# Nanobody variants against a DUF503 protein

The target is a bacterial DUF503 domain-containing protein.

Target sequence: MHVGVCTINLRLPQSQSLKDKRRAIKSVIDRVKNRFNVSIAEVGLQNSHQSAVIGVVSVSGDQHHLNKVLSHVVTFVEKAHSVELVDYEIELAY

Starting nanobody, numbered sequentially along the chain: QWQLVESGGGLVQAGGSLRLSCTASGFTVSKNNMGWYRQTAGNEREWVAFINPYDFTLYADSVKGRFTISRDNAKNTVYLQMNSLKPEDTAVYYCATGSRFRRYNTEVFDYWGQGTPVTVSS

Here is the predicted structure of the unmutated complex.
Amino acid sequence: MHVGVCTINLRLPQSQSLKDKRRAIKSVIDRVKNRFNVSIAEVGLQNSHQSAVIGVVSVSGDQHHLNKVLSHVVTFVEKAHSVELVDYEIELAY
Amino acid sequence: QWQLVESGGGLVQAGGSLRLSCTASGFTVSKNNMGWYRQTAGNEREWVAFINPYDFTLYADSVKGRFTISRDNAKNTVYLQMNSLKPEDTAVYYCATGSRFRRYNTEVFDYWGQGTPVTVSS
């Protein structure tokens, strides 16, 4: 059993309020859930109006598959209109 | 023990092309995140391109569609193909490896080459 954890740091340069940020982040999360079989949530910087940390988790019997799936989530998020990808990391455990 | 050596920089006219190479020793490029960064005098290093062990790539907006990162595992080398060069692409180009993608703040626990200068004349 392998567990993949992806941490994504985002900036929202056009967000003007915490409410604006939360709407944008919820939209990204919902779109990821519709496209990918992963667990995803905002996990950090919840009180920042222009920054967010997103956590993504998946499980598989194949580490290469985990990296591929999580990398595709990162690419999908990077293409989202309202966010800028600042950093990401994929960690494969077990 | 890990080393990165960049080559292929030089002087080129605007609109021209150049291919940078980064050869690694002490580790394999196919198992590591690899990136290209550039720096002009008096400025911070700017991220340019990224490739992970599974050939997923990311590019800075300023270079999308003009630059391509690639890898030759047999030569343990990463390339940056630079097309449609502009004077604002003038910089010292650095190859780097690290545990994650980083757009900013490139100084923590990463390995860097010495850099290869690129000058684009108008």

Every structure and binding outcome here is computed; none is measured.

## CDR2 and the target helix

Against the starting design, F56Q->style substitutions are written as follows: F56->Q/L58->Q/R100->Y loses heavily on predicted affinity. Originally, binder F56 rests on target K68, S71 and H72, binder L58 touches target Y88, and binder R100 forms a salt bridge with target E89. The variant has no reliable pose, but giving up hydrophobic packing and a charge pair together is plausibly costly.

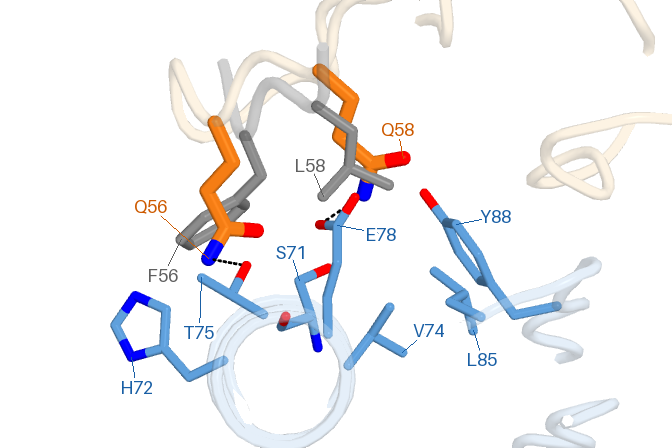
F56->Q/L58->Q near target S71, H72 and Y88, with old side chains gray, new ones orange and target residues blue. Dashes in these pictures mark polar contacts in a single prediction; the description keeps to bonds found in a majority of the models.

Judged against the start, F56->L/R100->L confers improved predicted binding and becomes the current lead. Binder L56 leaves target K68 and H72 for V74 and Y88, natural partners for leucine, and binder N52 gains a hydrogen bond to target Y88. Binder L100 touches target E89 without a salt bridge, and binder F101 loses its backbone bond to target Y88. Neither mutation can be credited alone.

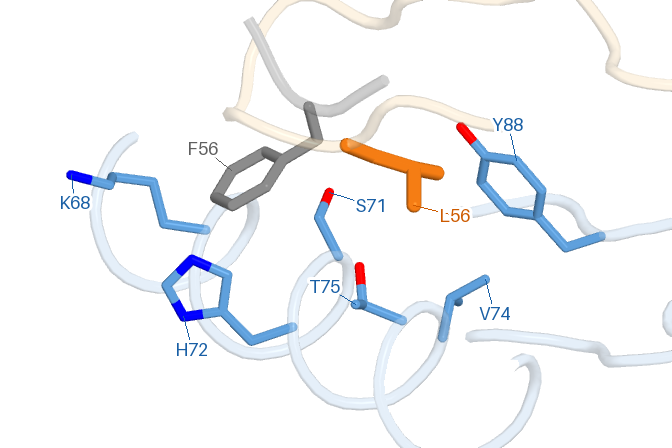
F56->L among target K68, S71, H72, V74 and Y88.

For N52->D/Y54->F/Y104->F, predicted affinity is far lower than the current lead's. In the lead, binder N52 hydrogen-bonds to target S71 and Y88, binder Y54 to target N67, and binder Y104 to target E84. Each mutation removes a hydrogen-bond donor, which may explain why no convincing complex emerges.

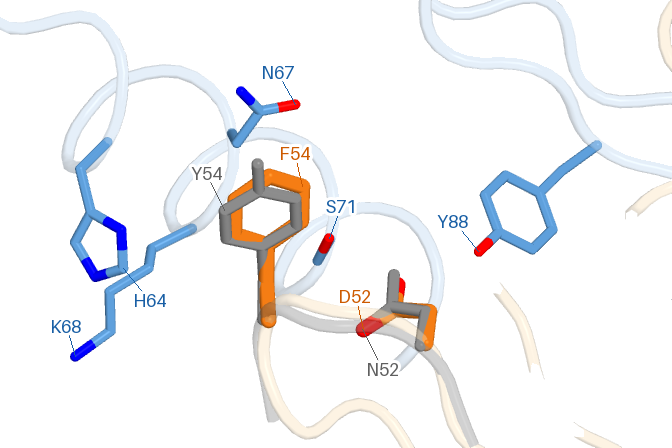
N52->D/Y54->F, overlaid on the lead's pose, near target N67, S71 and Y88.

## CDR3 along the target strand

The L100->R/F101->Y/R103->Y design is dropped: it is predicted to bind far worse. The lead's F101 lies against target L85, D87 and Y88, while its R103 hydrogen-bonds to the backbone of target L85 and V86. Tyrosines might fit poorly here, though the variant's placement is too uncertain to tell.

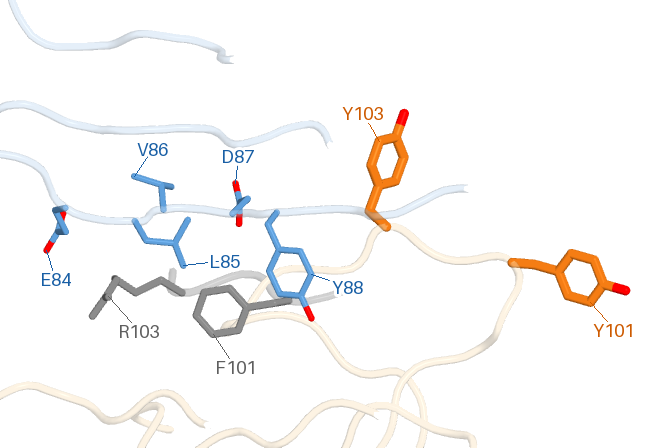
F101->Y/R103->Y, overlaid on the lead's pose, along target E84 to Y88.

With R103->L/Y104->W, modelled binding gets much worse. Binder R103 and Y104 both sit against target E84 and V86 in the lead. Leucine has no polar side-chain group, and tryptophan lacks the hydroxyl suited to target E84. No dependable pose results, so lost hydrogen bonding is only a likely cause.

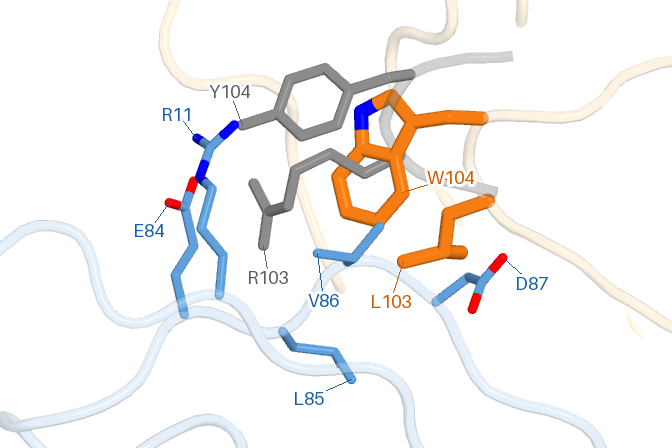
R103->L/Y104->W near target R11, E84 and V86.

Against the current lead, Y54->N/F101->I/R102->K loses badly on predicted affinity. It removes the rings that cover target H64, N67 and K68 on the helix and L85, D87 and Y88 on the strand, and alters binder R102's salt bridge partnership with target D87. The new contacts are unresolved, but smaller side chains probably cover less surface.

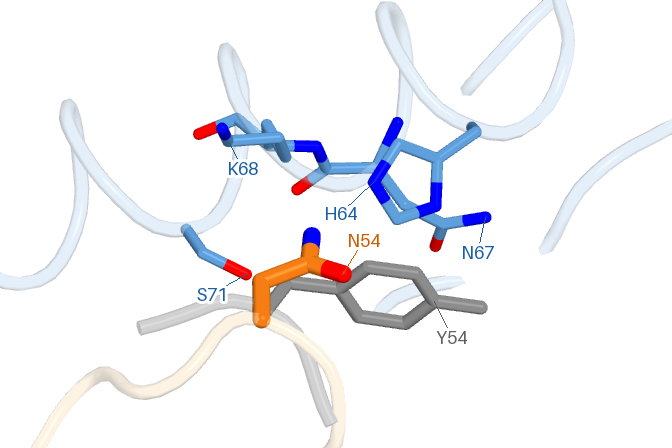
Y54->N, overlaid on the lead's pose, near target H64, N67 and K68.

Judged against the current lead, Y54->Q/L56->I/R103->F confers greatly diminished predicted binding. The binder gives up a ring on the helix, changes its branching beside target V74, and loses arginine's polar tip near target L85. Without a trustworthy pose, these effects cannot be separated.

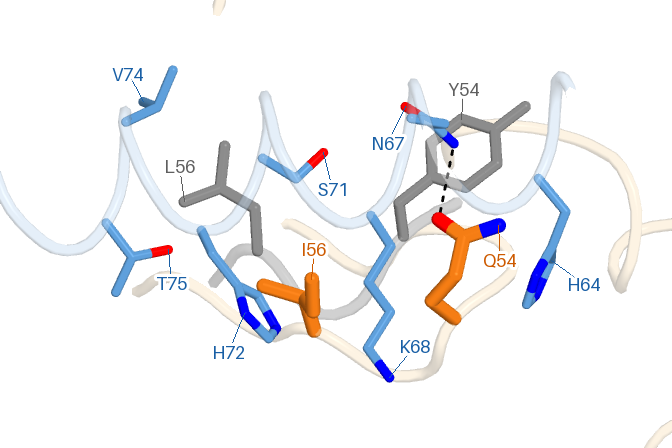
Y54->Q/L56->I near target H64, N67, S71 and V74.

## Between target Y88 and the helix

For F50->Q/L100->K, expected affinity is far lower than the current lead's. Binder F50 meets target Y88 in the lead, and binder L100 touches target E89. Lysine could in principle pair with that glutamate, so suspicion falls on the lost aromatic contact, although the variant cannot be placed reliably.

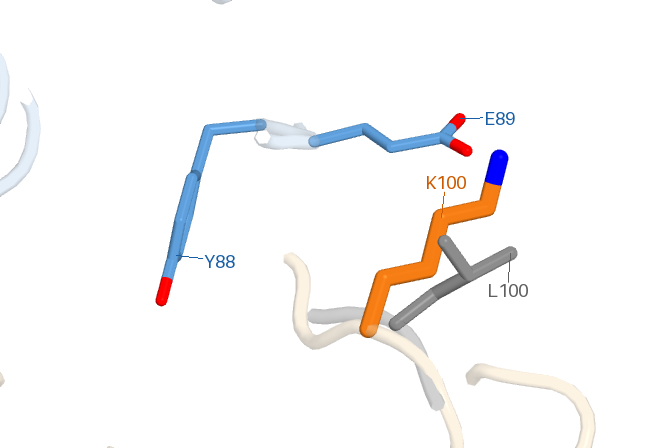
L100->K, overlaid on the lead's pose, beside target Y88 and E89.

The N52->Q design is set aside, with far worse predicted binding. Binder N52 links target S71 and Y88 through hydrogen bonds. Glutamine offers the same amide one carbon farther out, yet yields no credible pose. This lone mutation suggests that reach matters as much as chemistry here.

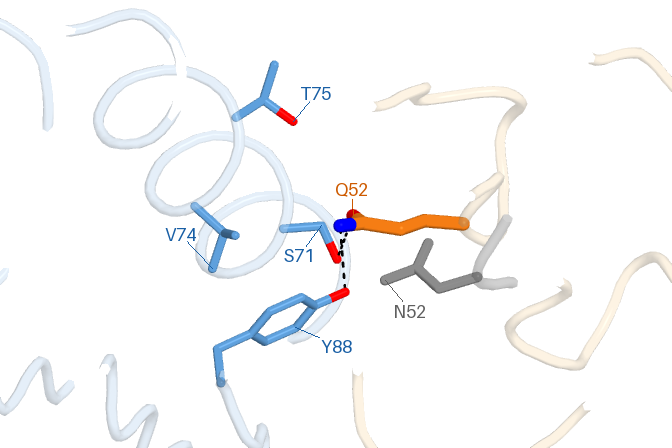
N52->Q near target S71, V74 and Y88.

When it comes to Y54->R/R102->K, computed binding gets much worse. Arginine replaces a ring resting on target H64 and K68, where positive charge may be repelled, while lysine keeps the charge facing target D87. No firm pose is available to check that reading.

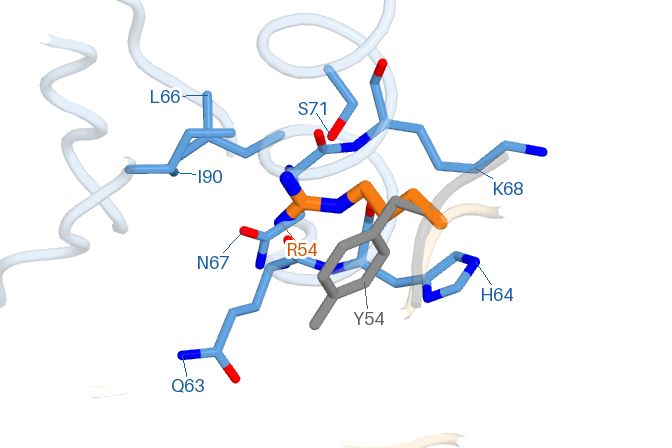
Y54->R, overlaid on the lead's pose, near target H64, N67 and K68.

## CDR3 beside target D87

Against the current lead, R102->S wins on predicted affinity and is carried forward. Binder R102 forms a salt bridge with target D87, whereas serine only grazes target V86 and D87. The contacts do not explain the gain; perhaps immobilizing and desolvating a long arginine costs more than the bridge returns.

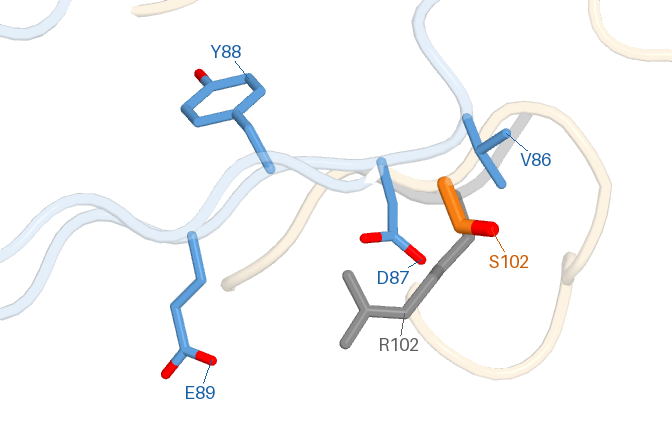
R102->S beside target V86 and D87.

Judged against this new lead, L100->R/V108->A/F109->Y confers improved predicted binding and replaces it. Binder R100 still touches target E89 and adds a salt bridge to target D87, possibly because binder R102 no longer claims it. Binder S102 now hydrogen-bonds to that aspartate too, and binder F101 regains its backbone bond to target Y88. Binder positions 108 and 109 make no steady target contact before or after, but could contribute by shaping the loop.

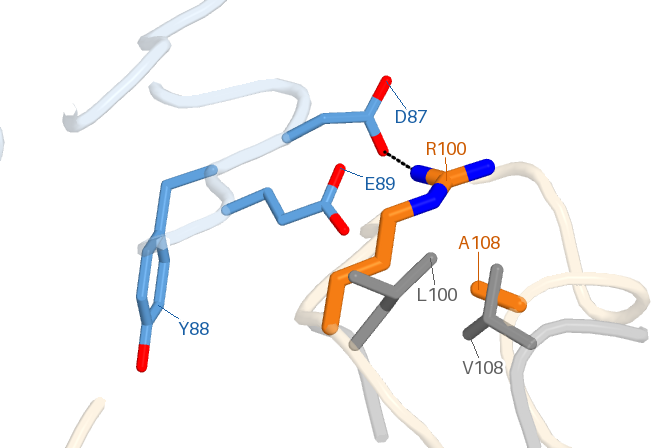
L100->R/V108->A with target D87, Y88 and E89.

## The loops surrounding target Y88

For N52->R/L58->V/Y104->F, predicted affinity is far lower than the current lead's. Arginine is probably too long to bridge target S71 and Y88, valine has less reach toward target E78 and L85, and phenylalanine cannot hydrogen-bond to target E84. The variant's pose is uncertain, and any of these could contribute.

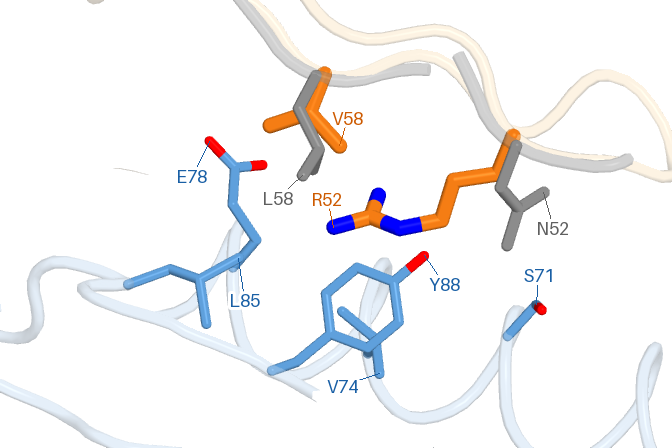
N52->R/L58->V, overlaid on the lead's pose, near target S71, E78, L85 and Y88.

The N33->W/F50->V design is dropped, as it is expected to bind far worse. In the lead, binder N33 in CDR1 only brushes target Y88, while binder F50 presses against it. No reliable complex is predicted, suggesting that a new ring at binder position 33 does not replace the one removed.

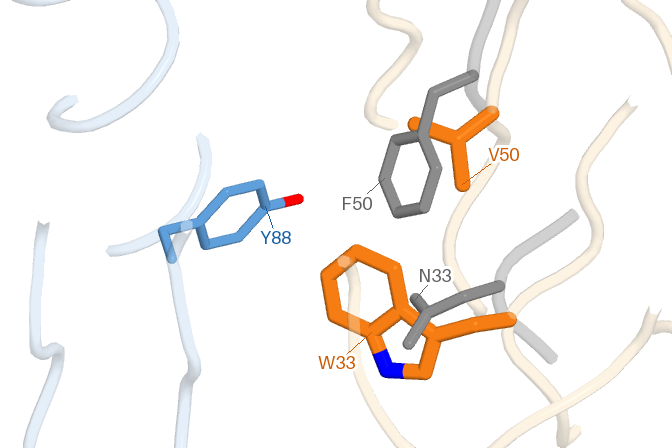
N33->W/F50->V around target Y88.

With L56->F/R100->K/S102->M, modelled binding gets much worse. Binder F56 returns to target K68 and H72, and binder N52 loses its bond to target Y88, reversing changes that accompanied leucine. Binder K100 touches target E89 without bridging to D87, and binder M102 touches target D87 without a hydrogen bond. Both loops may therefore share the cost.

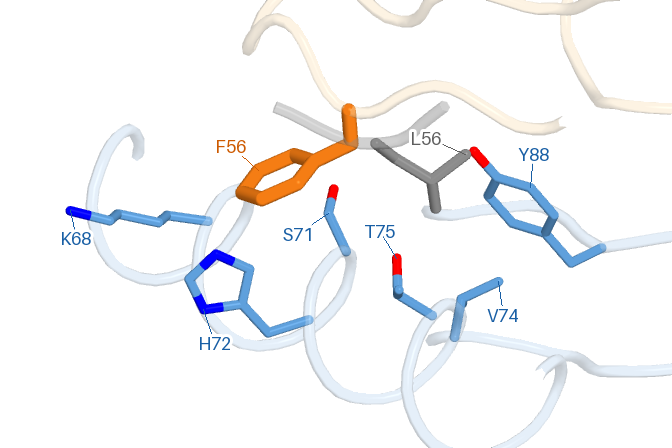
L56->F among target K68, S71, H72, V74 and Y88.

Against the current lead, F101->V/R103->H loses heavily on predicted affinity. Binder V101 retains only packing on target Y88, and binder H103 hydrogen-bonds to target D87, but the backbone pairing with target V86 and Y88 disappears. The pose shifts, separating binder N52 from target S71 and binder Y54 from target H64 and N67. The original side chains may hold CDR3 in register and so help position CDR2.

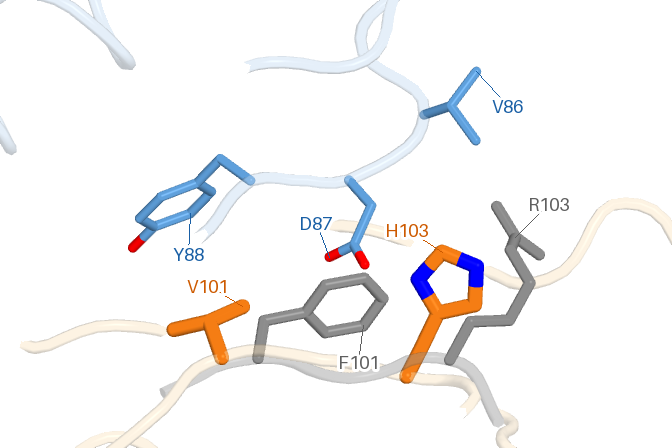
F101->V/R103->H near target V86, D87 and Y88, with the old binder overlaid on the new pose.

## The interface as a whole

The best-ranked design differs from the start by F56->L/R102->S/V108->A/F109->Y. It is predicted to bind far better than the start, and its interface is modelled with moderate confidence.

Final sequence: QWQLVESGGGLVQAGGSLRLSCTASGFTVSKNNMGWYRQTAGNEREWVAFINPYDLTLYADSVKGRFTISRDNAKNTVYLQMNSLKPEDTAVYYCATGSRFSRYNTEAYDYWGQGTPVTVSS

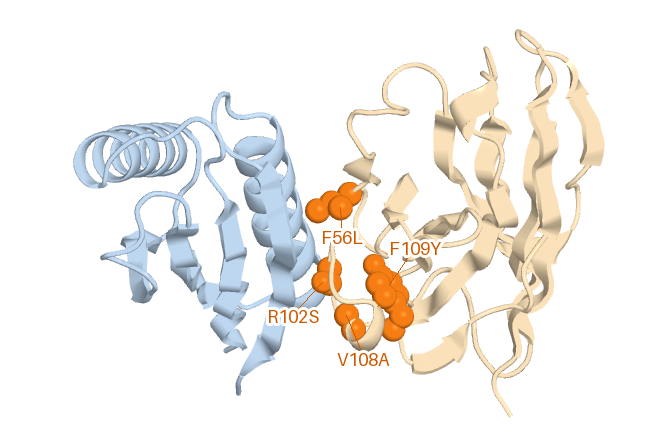
The final complex, with the target pale blue, the binder pale orange and side chains that differ from the start as orange spheres.

Around the target helix and Y88, the predictions favor aromatic rings at binder positions 50 and 54, a short amide at 52, and leucines at 56 and 58. Nearby, binder D55 and K64 form salt bridges with target K68 and E78, respectively.

Along the strand, they favor binder F101 and R103 pairing with the target backbone, and binder Y104 offering a hydroxyl to target E84. Target D87 appears best served by arginine at binder position 100 alongside a small serine at 102.

The predictions argue most directly against lengthening binder N52. They also disfavor designs that strip the binder's contacting rings, remove its hydrogen-bond donors or replace its R103, though that evidence comes from combined mutations.